# An antibody Fv at the strands and loops of a bacterial cupin

The target was a bacterial cupin type-2 domain-containing protein: MTEGAMRLQAMATLLMENDRVRVWRYDFEPGAETGWHVHGHEYVITTLTDCALVLELPDGERRESFIPSGSAYSRPKGTEHNVINGGPAPMSFVEVELKDA

The starting binder was an antibody Fv: VH: EVQLQESGPSLVKPSQTLSLTCSVTGDSVSKKAWSWIRKFPGNKLEYMGYINRAGTAYYHPSLKSRISITRDTSKNQYYLQLNSVTTEDTATYYCARYSLKYWGQGTSVTVSS VL: DIVLTQSPATLSVTPGDSVSLSCRASQSVEDYLHWYQQKSHESPRLLIKYATKSISGIPSRFSGSGSGTDFTLSINSVETEDFGMYFCQQGDGYRSTFGGGTKLEIK

Co-folded model of the target and the binder:
């Protein structure tokens, strides 16, 4: 534990993939996180639960965001962050990656 | 107390490579992400790209074939190279920390024969 | 690919007036919309982050509103030091784009 804190990880489940899209389900216990990443594709998020996000950003800053269940939004290719469940309840969303044509 | 300063030539000939340096004080180049932005005559701003904490650079697609962003963490500097410049690359070039809260003063670069 | 359209291109006002500057995105950017001021011979100055979030050291007369595609920067009681260019920016990474700017000028 002293060489690195145990960090609770989100569960990523591949739902489907074809030539145009790759679709993931993410399930987060409270405090779970995706880990640092850069998105290789533009992507759409659709929320399955209310999502209380904490985003860690490239400057070391954090941003809190709340997204109600049943919402959708997109972010561009190259988005860089770590996504954390900052709420007290489990959260889930679906991520649809849009492959380059 | 974060301070950024651009340096490099003010005049570059067409087809040459524009090379600029950003010197950073009050912060660590290796621990943050750092951007290049330019402003064309007529007040048009363009985000050019950034280098992240891991040293990986990401570029606006319109520049990808011509641009390189690198760093030297021992000098606390990061760099812009823009290849094959034309008169349309004449602009004021800014370095800035990724969040764009901290900017350098800007350096005017003219591309002319 | 996301185009930001700022209007008006020029806004002429008297100190003490309250004004609104518009930024419209060609598609939803949620709240990833940021505002900057740039005076002559200065670098840009961040005023508002994420559409509505205040920045330490920025006068409270500056405020932002909107989400999705329509955004507004409001300046309550313009002061003489406020004249200059105002830009909006969408996104946070290398796909980020800027609007064409609004010039805020006296009279």
């Amino acid at each position: 534990m002293t060489e690195g804190a145990m960090r609770l990880q989100a569960m990523a489940t591949l739902l489907m993939e074809n030539d145009r899209v790759r679709v993931w389900r993410y399930d987060f216990e409270p405090g779970a996180e995706t880990g640092w990443h850069v998105h290789g594709h533009e992507y759409v998020i659709t929320t399955l639960t209310d999502c209380a996000l904490v985003l860690e950003l490239p400057d070391g800053e954090r941003r809190e965001s709340f997204i109600p269940s049943g919402s959708a939004y997109s972010r561009p290719k190259g988005t860089e962050h770590n996504v954390i469940n900052g709420g007290p309840a489990p959260m889930s969303f679906v991520e649809v990656e849009l492959k380059d044509a | 107390e974060v301070q950024l300063q651009e340096s490099g030539p003010s005049l570059v000939k067409p087809s040459q490579t524009l090379s600029l340096t950003c010197s950073v004080t009050g912060d660590s180049v290796s621990k943050k992400a750092w951007s290049w932005i330019r402003k064309f005559p007529g007040n048009k701003l363009e985000y050019m790209g950034y280098i992240n904490r891991a040293g990986t650079a990401y570029y606006h697609p319109s520049l990808k074939s011509r641009i390189s962003i690198t760093r030297d963490t021992s000098k606390n500097q990061y760099y812009l190279q823009l290849n094959s410049v034309t008169t349309e690359d004449t602009a004021t070039y800014y370095c800035a920390r990724y969040s764009l809260k901290y900017w350098g003063q800007g350096t005017s670069v003219t591309v002319s024969s | 690919d996301i185009v930001l359209t700022q209007s008006p291109a020029t806004l002429s006002v008297t100190p003490g007036d309250s004004v609104s500057l518009s930024c419209r995105a060609s598609q939803s950017v949620e709240d990833y919309l940021h505002w900057y001021q740039q005076k002559s011979h200065e670098s840009p100055r961040l005023l508002i982050k994420y559409a509505t979030k205040s920045i330490s050291g920025i006068p409270s007369r500056f405020s932002g509103s909107g989400s999705g595609t329509d955004f507004t920067l409001s300046i309550n009681s313009v002061e003489t030091e406020d004249f200059g260019m105002y830009f909006c920016q969408q996104g946070d990474g290398y796909r980020s784009t800027f609007g064409g700017g609004t010039k805020l000028e006296i009279k």

The site ran along the target's strands at L57, E61–I67 and S71–R75, taking in the loop residues P58, D59, P76 and K77 and reaching E80. The heavy chain (HC) initially met P58, D59 and E80, while the light chain (LC) faced R63 and the stretch from Y73 to G78.

Binder residues are marked HC or LC, unmarked residues belong to the target, and numbering is sequential along each chain. All structures and binding effects here were computed, and only experiments could confirm them. Each mutant was made from, and compared with, the best design up to that point, called the working design.

## Around target R63 and D59

The predicted outcome of LC Y50L/G91D/Y94Q was an improvement in binding, and this mutant became the working design. LC G91 had only grazed R75, whereas aspartate formed a salt bridge with R63. Leucine at LC 50 kept the packing against R63 and added E64, and glutamine at LC 94 traded contact with G78 for packing on P76 and a hydrogen bond to the K77 backbone. The pose also shifted: HC Y50 and HC N52 released E80, which paired with HC R53 instead. The new charge pair at R63 was a plausible contributor, but no substitution could be credited alone.

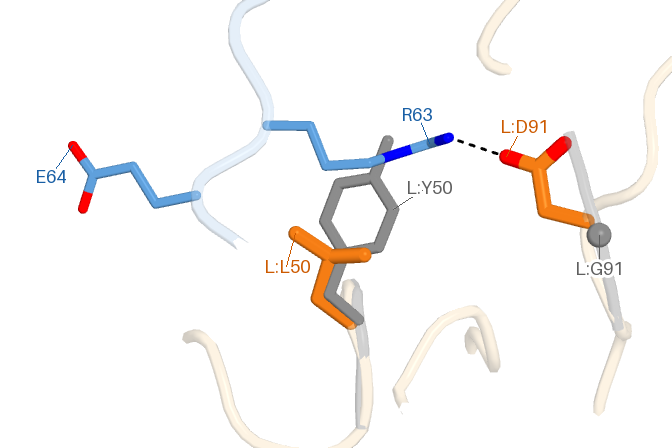
LC Y50L/G91D beside target R63 and E64, with the old binder laid onto the new pose, old side chains in gray, new ones in orange and target residues in blue. Dashes in these pictures mark polar contacts in a single prediction; the discussion ignores those that don't recur across predictions.

The HC Y58I/S99A variant was predicted to bind far less strongly and was set aside. Alanine at HC 99 kept the backbone hydrogen bond to D59 but lacked the hydroxyl that had made serine's side-chain bond. Isoleucine at HC 58 scarcely reached K77 and G78, against which the tyrosine ring had rested. The salt bridge from HC K101 to E61 also disappeared. Either substitution could have loosened the heavy chain's hold.

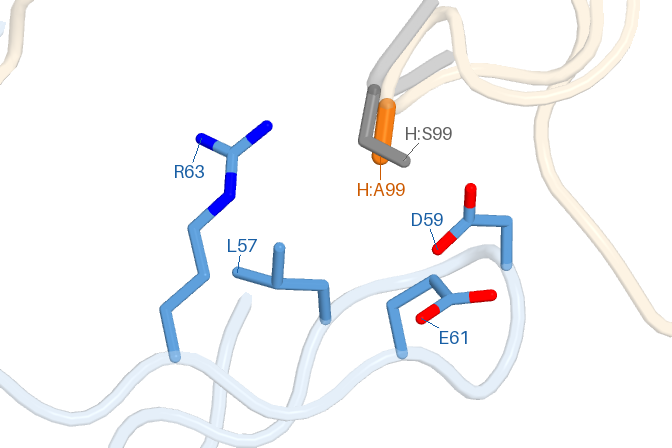
HC S99A with target L57, D59, E61 and R63.

With HC S99D and LC Y32W in place, predicted binding fell steeply. Aspartate replaced a hydrogen-bond donor with a negative charge close to D59, a likely source of repulsion. Tryptophan at LC 32 lay against L57 and R63, where tyrosine had met R75. New salt bridges formed elsewhere, but HC A33 and HC R53 lost their grip on P58. The working design stayed as it was.

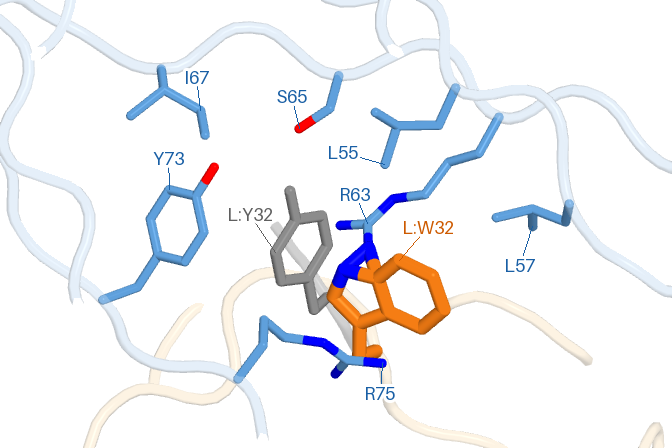
LC Y32W among target L57, R63, Y73 and R75.

## Along the strand through Y73 and the neighbouring loops

Introducing LC E30Y/Q94Y was expected to improve binding, and both substitutions were carried forward. Glutamate at LC 30 had packed against I67 and Y73. Tyrosine extended that contact to S71 and A72 and hydrogen-bonded to the A72 backbone, and a ring plausibly suited this partly nonpolar surface better than a carboxylate. The tyrosine restored at LC 94 made the same contacts as glutamine, so LC 30 was the likelier source of the gain, although it was not tested separately.

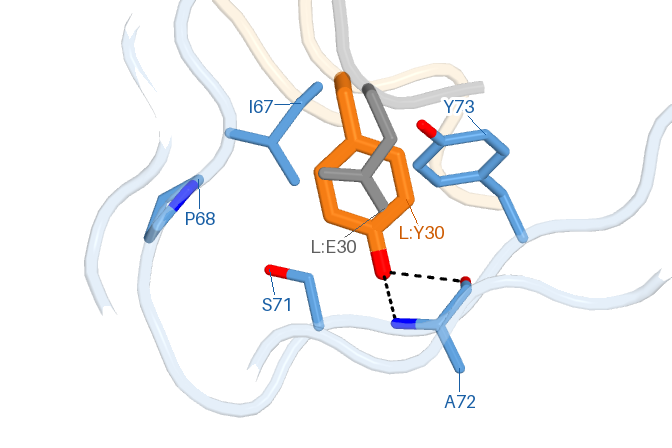
LC E30Y with target I67, S71, A72 and Y73.

For HC S99D with LC R95N, the computed outcome was a large loss, and no reliable bound arrangement emerged. HC S99 had hydrogen-bonded to D59 and R63 and packed against E61. LC R95 had formed a salt bridge with E42, hydrogen-bonded to S74 and lain against P76. The mutant probably disturbed both regions, adding an acid among acids and removing a long, positive side chain.

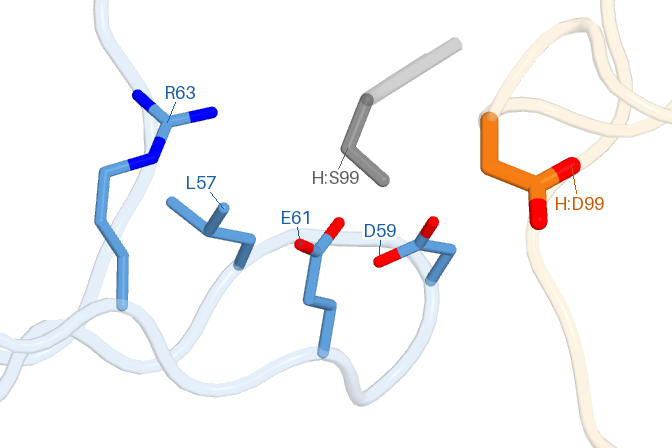
HC S99D near target D59, E61 and R63.

The single mutant LC R95Q probably bound less strongly, according to the prediction. Glutamine lost the salt bridge to E42 and the hydrogen bonds to S74, and only brushed P76. A shorter, neutral amide evidently could not replace arginine's reach and charge, so LC R95 was retained.

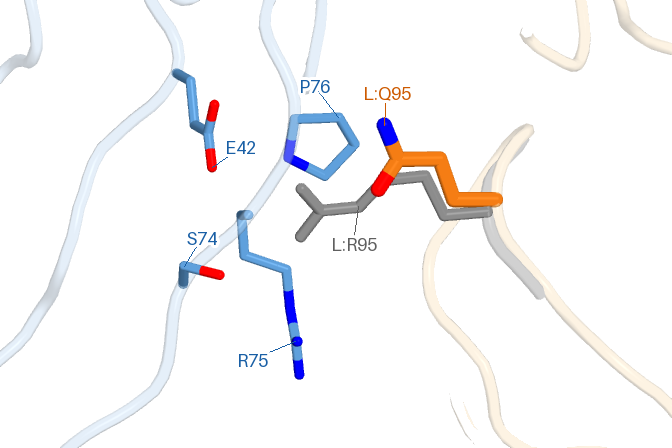
LC R95Q with target E42, S74 and P76.

With LC D92T in place, modelled binding fell sharply. The aspartate had formed a salt bridge with R75, while threonine made only glancing contact with S74 and R75. The neighbouring LC R95 also lost a hydrogen bond to S74. The short, branched side chain appeared unable to present a polar group to R75, and the aspartate stayed.

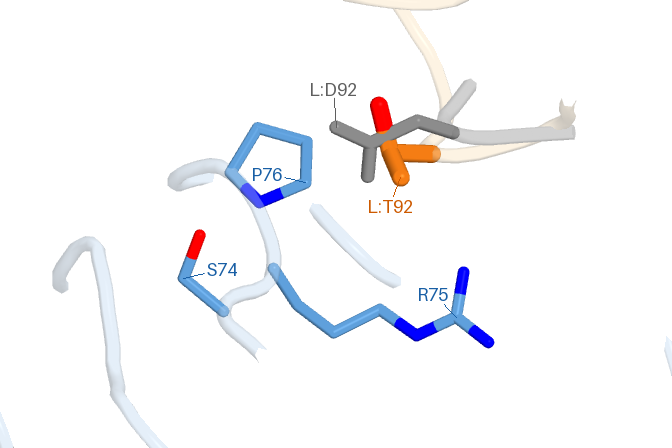
LC D92T with target S74, R75 and P76.

## The P58 loop and the adjoining strand face

Adding HC Y98L together with LC K49R/Y94H was predicted to weaken binding greatly. Leucine at HC 98 still packed against P58 and D59, but HC A33 lost its packing and backbone hydrogen bond with P58. Arginine at the framework position LC 49 gave up lysine's hydrogen bond to the R62 backbone, and histidine at LC 94 kept P76 but lost the K77 backbone. These seemingly conservative substitutions together stripped away bonds to the target's main chain, and none was kept.

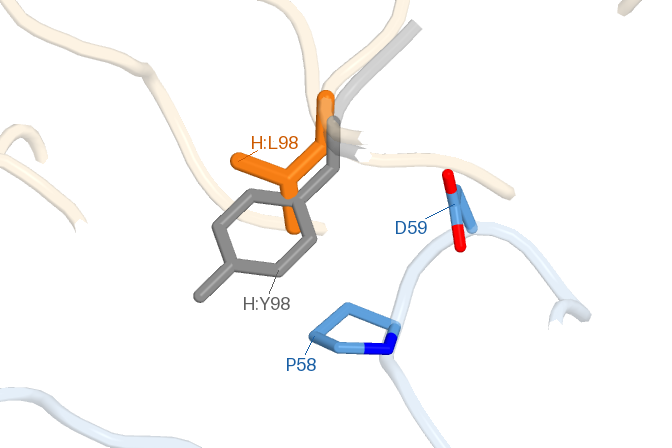
HC Y98L against target P58 and D59.

The predicted outcome of HC Y98V/S99L was a severe loss, with no dependable pose. Valine offered less surface than the tyrosine that had covered P58 and D59, and leucine put a larger, nonpolar group where serine had donated a hydrogen bond. Both were plausible liabilities, but their effects could not be separated.

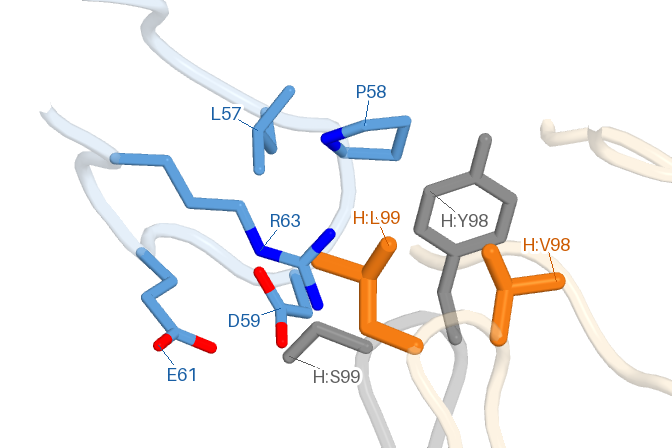
HC Y98V/S99L near target P58, D59, E61 and R63.

The LC Y32M variant was predicted to bind more strongly and became the working design. Tyrosine had lain against S65, Y73 and R75, whereas methionine packed against I67 and Y73. Its flexible, nonpolar side chain presumably fitted this hydrophobic patch better than a rigid ring. Because the substitution stood alone, the gain could be assigned to it.

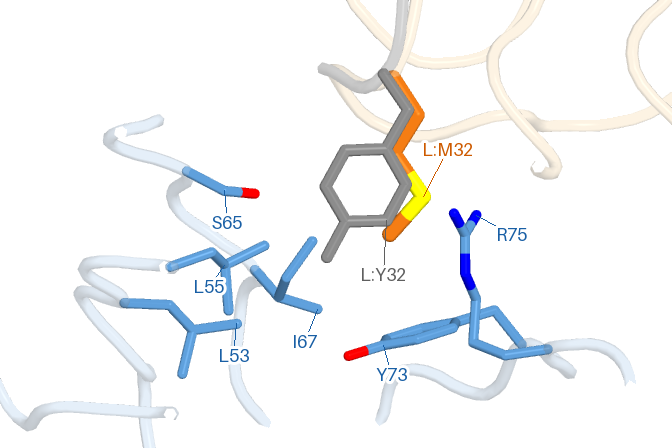
LC Y32M with target S65, I67, Y73 and R75.

With HC Y98R and LC L50F/Y94S in place, computed binding dropped far below that of the working design. Neither arginine at HC 98 nor serine at LC 94 held a lasting contact, although the tyrosines had rested on P58 and P76, respectively. Phenylalanine at LC 50 kept R63 but exchanged E64 and S65 for L57, and HC A33 and HC R53 again came away from P58. Lost packing on both prolines may have contributed.

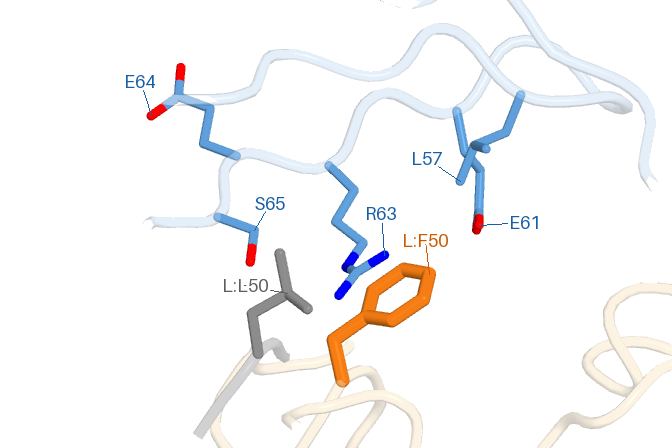
LC L50F with target L57, R63, E64 and S65.

## Light-chain contacts from R63 to K77

Introducing LC Y30H was expected to leave binding about the same. Histidine preserved the packing on I67, S71 and Y73 and the hydrogen bond to the A72 backbone, losing only the packing on A72. A smaller polar ring thus seemed sufficient, though the working design kept tyrosine.

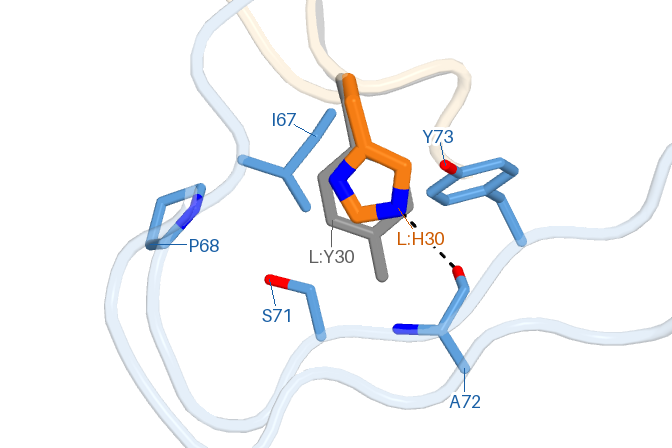
LC Y30H with target I67, S71, A72 and Y73.

The modelled outcome of LC D92N/Y94E was essentially no change, and the pair was not adopted. Asparagine replaced the salt bridge to R75 with a hydrogen bond. Glutamate at LC 94 still packed on P76 but lost the K77 backbone bond, and LC R95 lost contacts with S74 and P76. Set beside the threonine result, this suggested that LC 92 needed a polar link to R75 more than a charge, although the second substitution could have masked a cost.

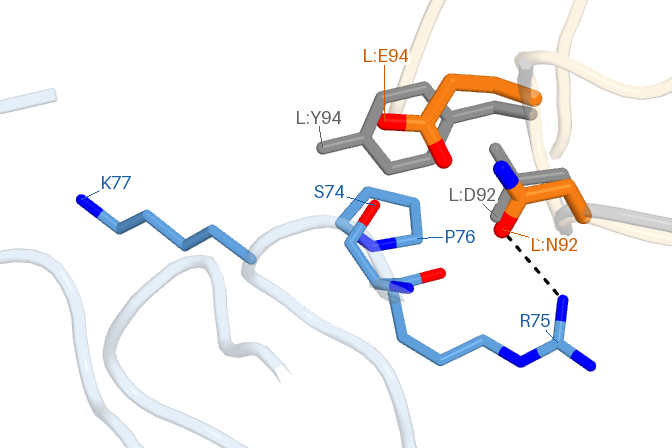
LC D92N/Y94E with target S74, R75, P76 and K77.

The variant combining HC K32R with LC L50Y/D92N was predicted to bind much less strongly. Arginine at HC 32 still packed on D59, tyrosine at LC 50 met the same residues as leucine, and asparagine again hydrogen-bonded to R75. LC Y94 and LC R95 lost contacts, but similar losses had been tolerated in the preceding mutant. The contacts therefore did not explain the size of the decline.

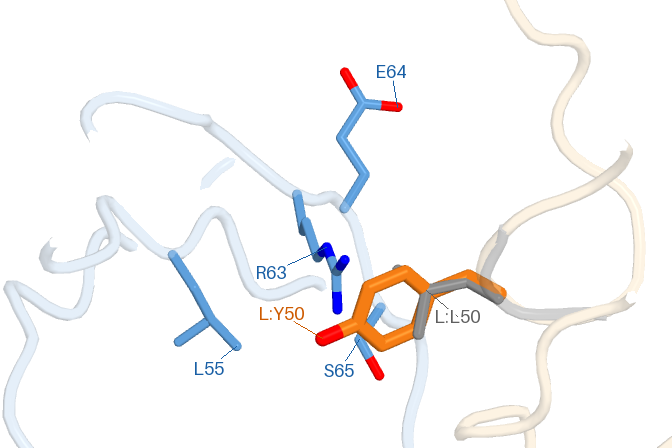
LC L50Y with target R63, E64 and S65.

## Around target D59, E61 and S65

With HC R97F/K101E and LC D31I in place, predicted binding fell heavily, and no credible pose was found. HC R97 had formed salt bridges with D59 and E61, and HC K101 with E61. The mutant removed both positive charges and added a negative one facing this acidic patch. Isoleucine at LC 31 also lacked the polar group of aspartate, which had hydrogen-bonded to S65 and the F66 backbone. Any of the three could have been costly.

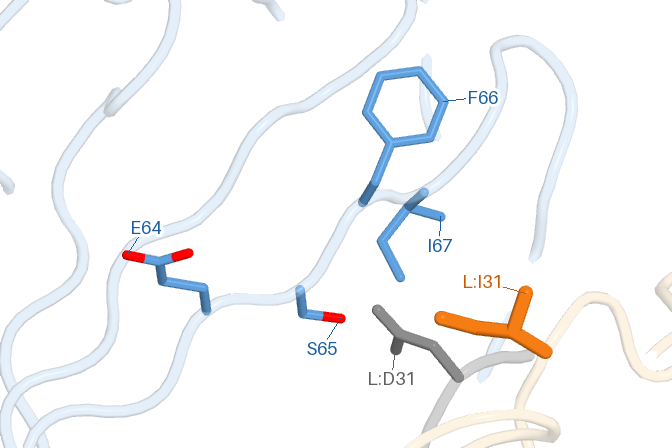
LC D31I near target E64, S65, F66 and I67.

Introducing HC Y102V with LC L50I was expected to leave binding roughly level. HC Y102 had only skimmed E61, so little was given up when valine made no lasting contact. Isoleucine at LC 50 kept R63 and S65 while losing E64, suggesting that either aliphatic side chain could serve. The working design was unchanged.

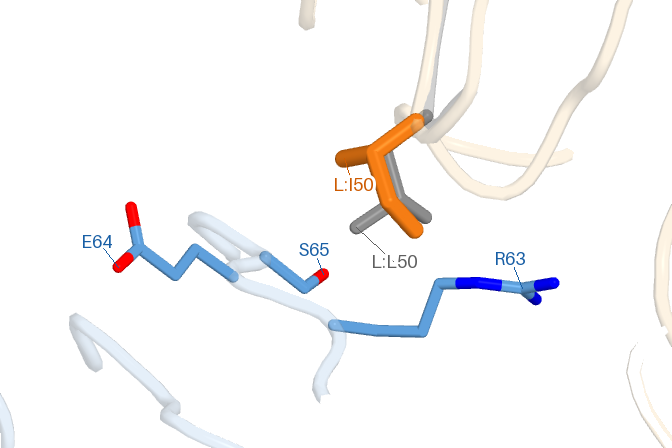
LC L50I with target R63, E64 and S65.

For HC K32N/R53K/S99Y, the predicted outcome was a large loss, without a trustworthy pose. HC K32 had packed on D59, and HC R53 had lain against W36 and P58 while pairing with E80. Lysine kept that charge but lacked arginine's flat guanidinium group. Tyrosine may also have crowded the space that HC S99 occupied among D59, E61 and R63, though no single cause could be established.

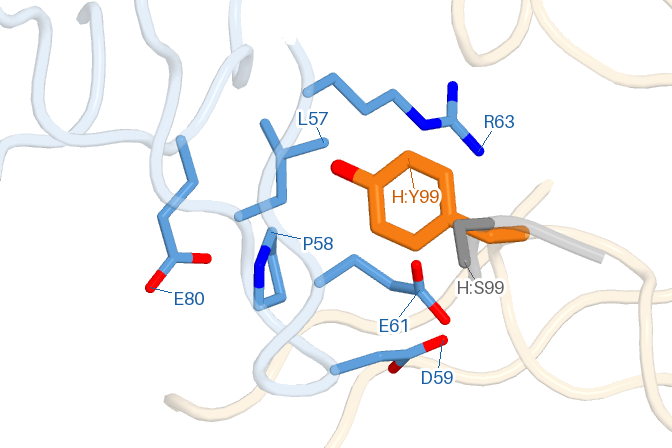
HC S99Y near target P58, D59, E61 and R63.

## The whole interface

The best design overall carried LC E30Y/Y32M/Y50L/G91D, with LC 94 back at tyrosine and the heavy chain unaltered. Its interface was modelled with confidence, and it was predicted to bind far better than the starting Fv.

Its sequence was: VH: EVQLQESGPSLVKPSQTLSLTCSVTGDSVSKKAWSWIRKFPGNKLEYMGYINRAGTAYYHPSLKSRISITRDTSKNQYYLQLNSVTTEDTATYYCARYSLKYWGQGTSVTVSS VL: DIVLTQSPATLSVTPGDSVSLSCRASQSVYDMLHWYQQKSHESPRLLIKLATKSISGIPSRFSGSGSGTDFTLSINSVETEDFGMYFCQQDDGYRSTFGGGTKLEIK

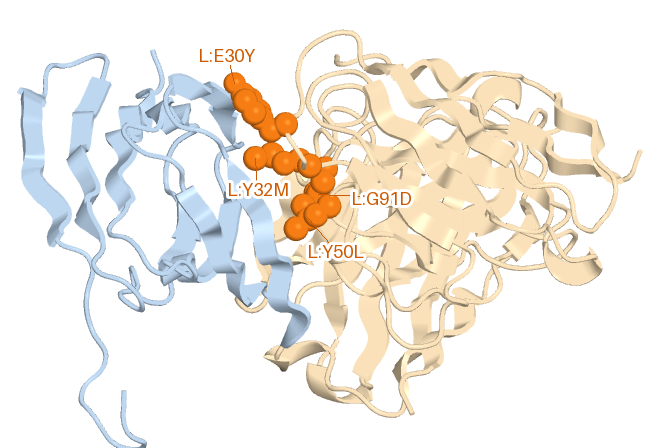
The final complex, with the target in pale blue, the binder in pale orange and the side chains that differ from the start as orange spheres.

On the heavy chain, the predictions favored positive side chains at HC 97 and 101 facing D59 and E61, a small hydrogen-bonding serine at HC 99, and HC A33, HC R53 and HC Y98 around P58. Every mutant that replaced HC Y98 or HC S99 fared much worse, although each carried other substitutions too.

On the light chain, they favored a hydrogen-bonding ring at LC 30 and methionine at LC 32 over I67 and Y73, and leucine or isoleucine at LC 50 against R63 and S65. Aspartate at LC 91 complemented R63, aspartate or possibly asparagine at LC 92 engaged R75, and arginine at LC 95 reached E42 and S74. LC 94 accepted several side chains that packed on P76.

The clearest substitutions to avoid were threonine at LC 92 and glutamine at LC 95, each predicted to weaken binding on its own. The combined mutants also argued against acidic or bulky groups at HC 99, lost positive charge beside D59 and E61, and changes that drew the heavy chain away from P58.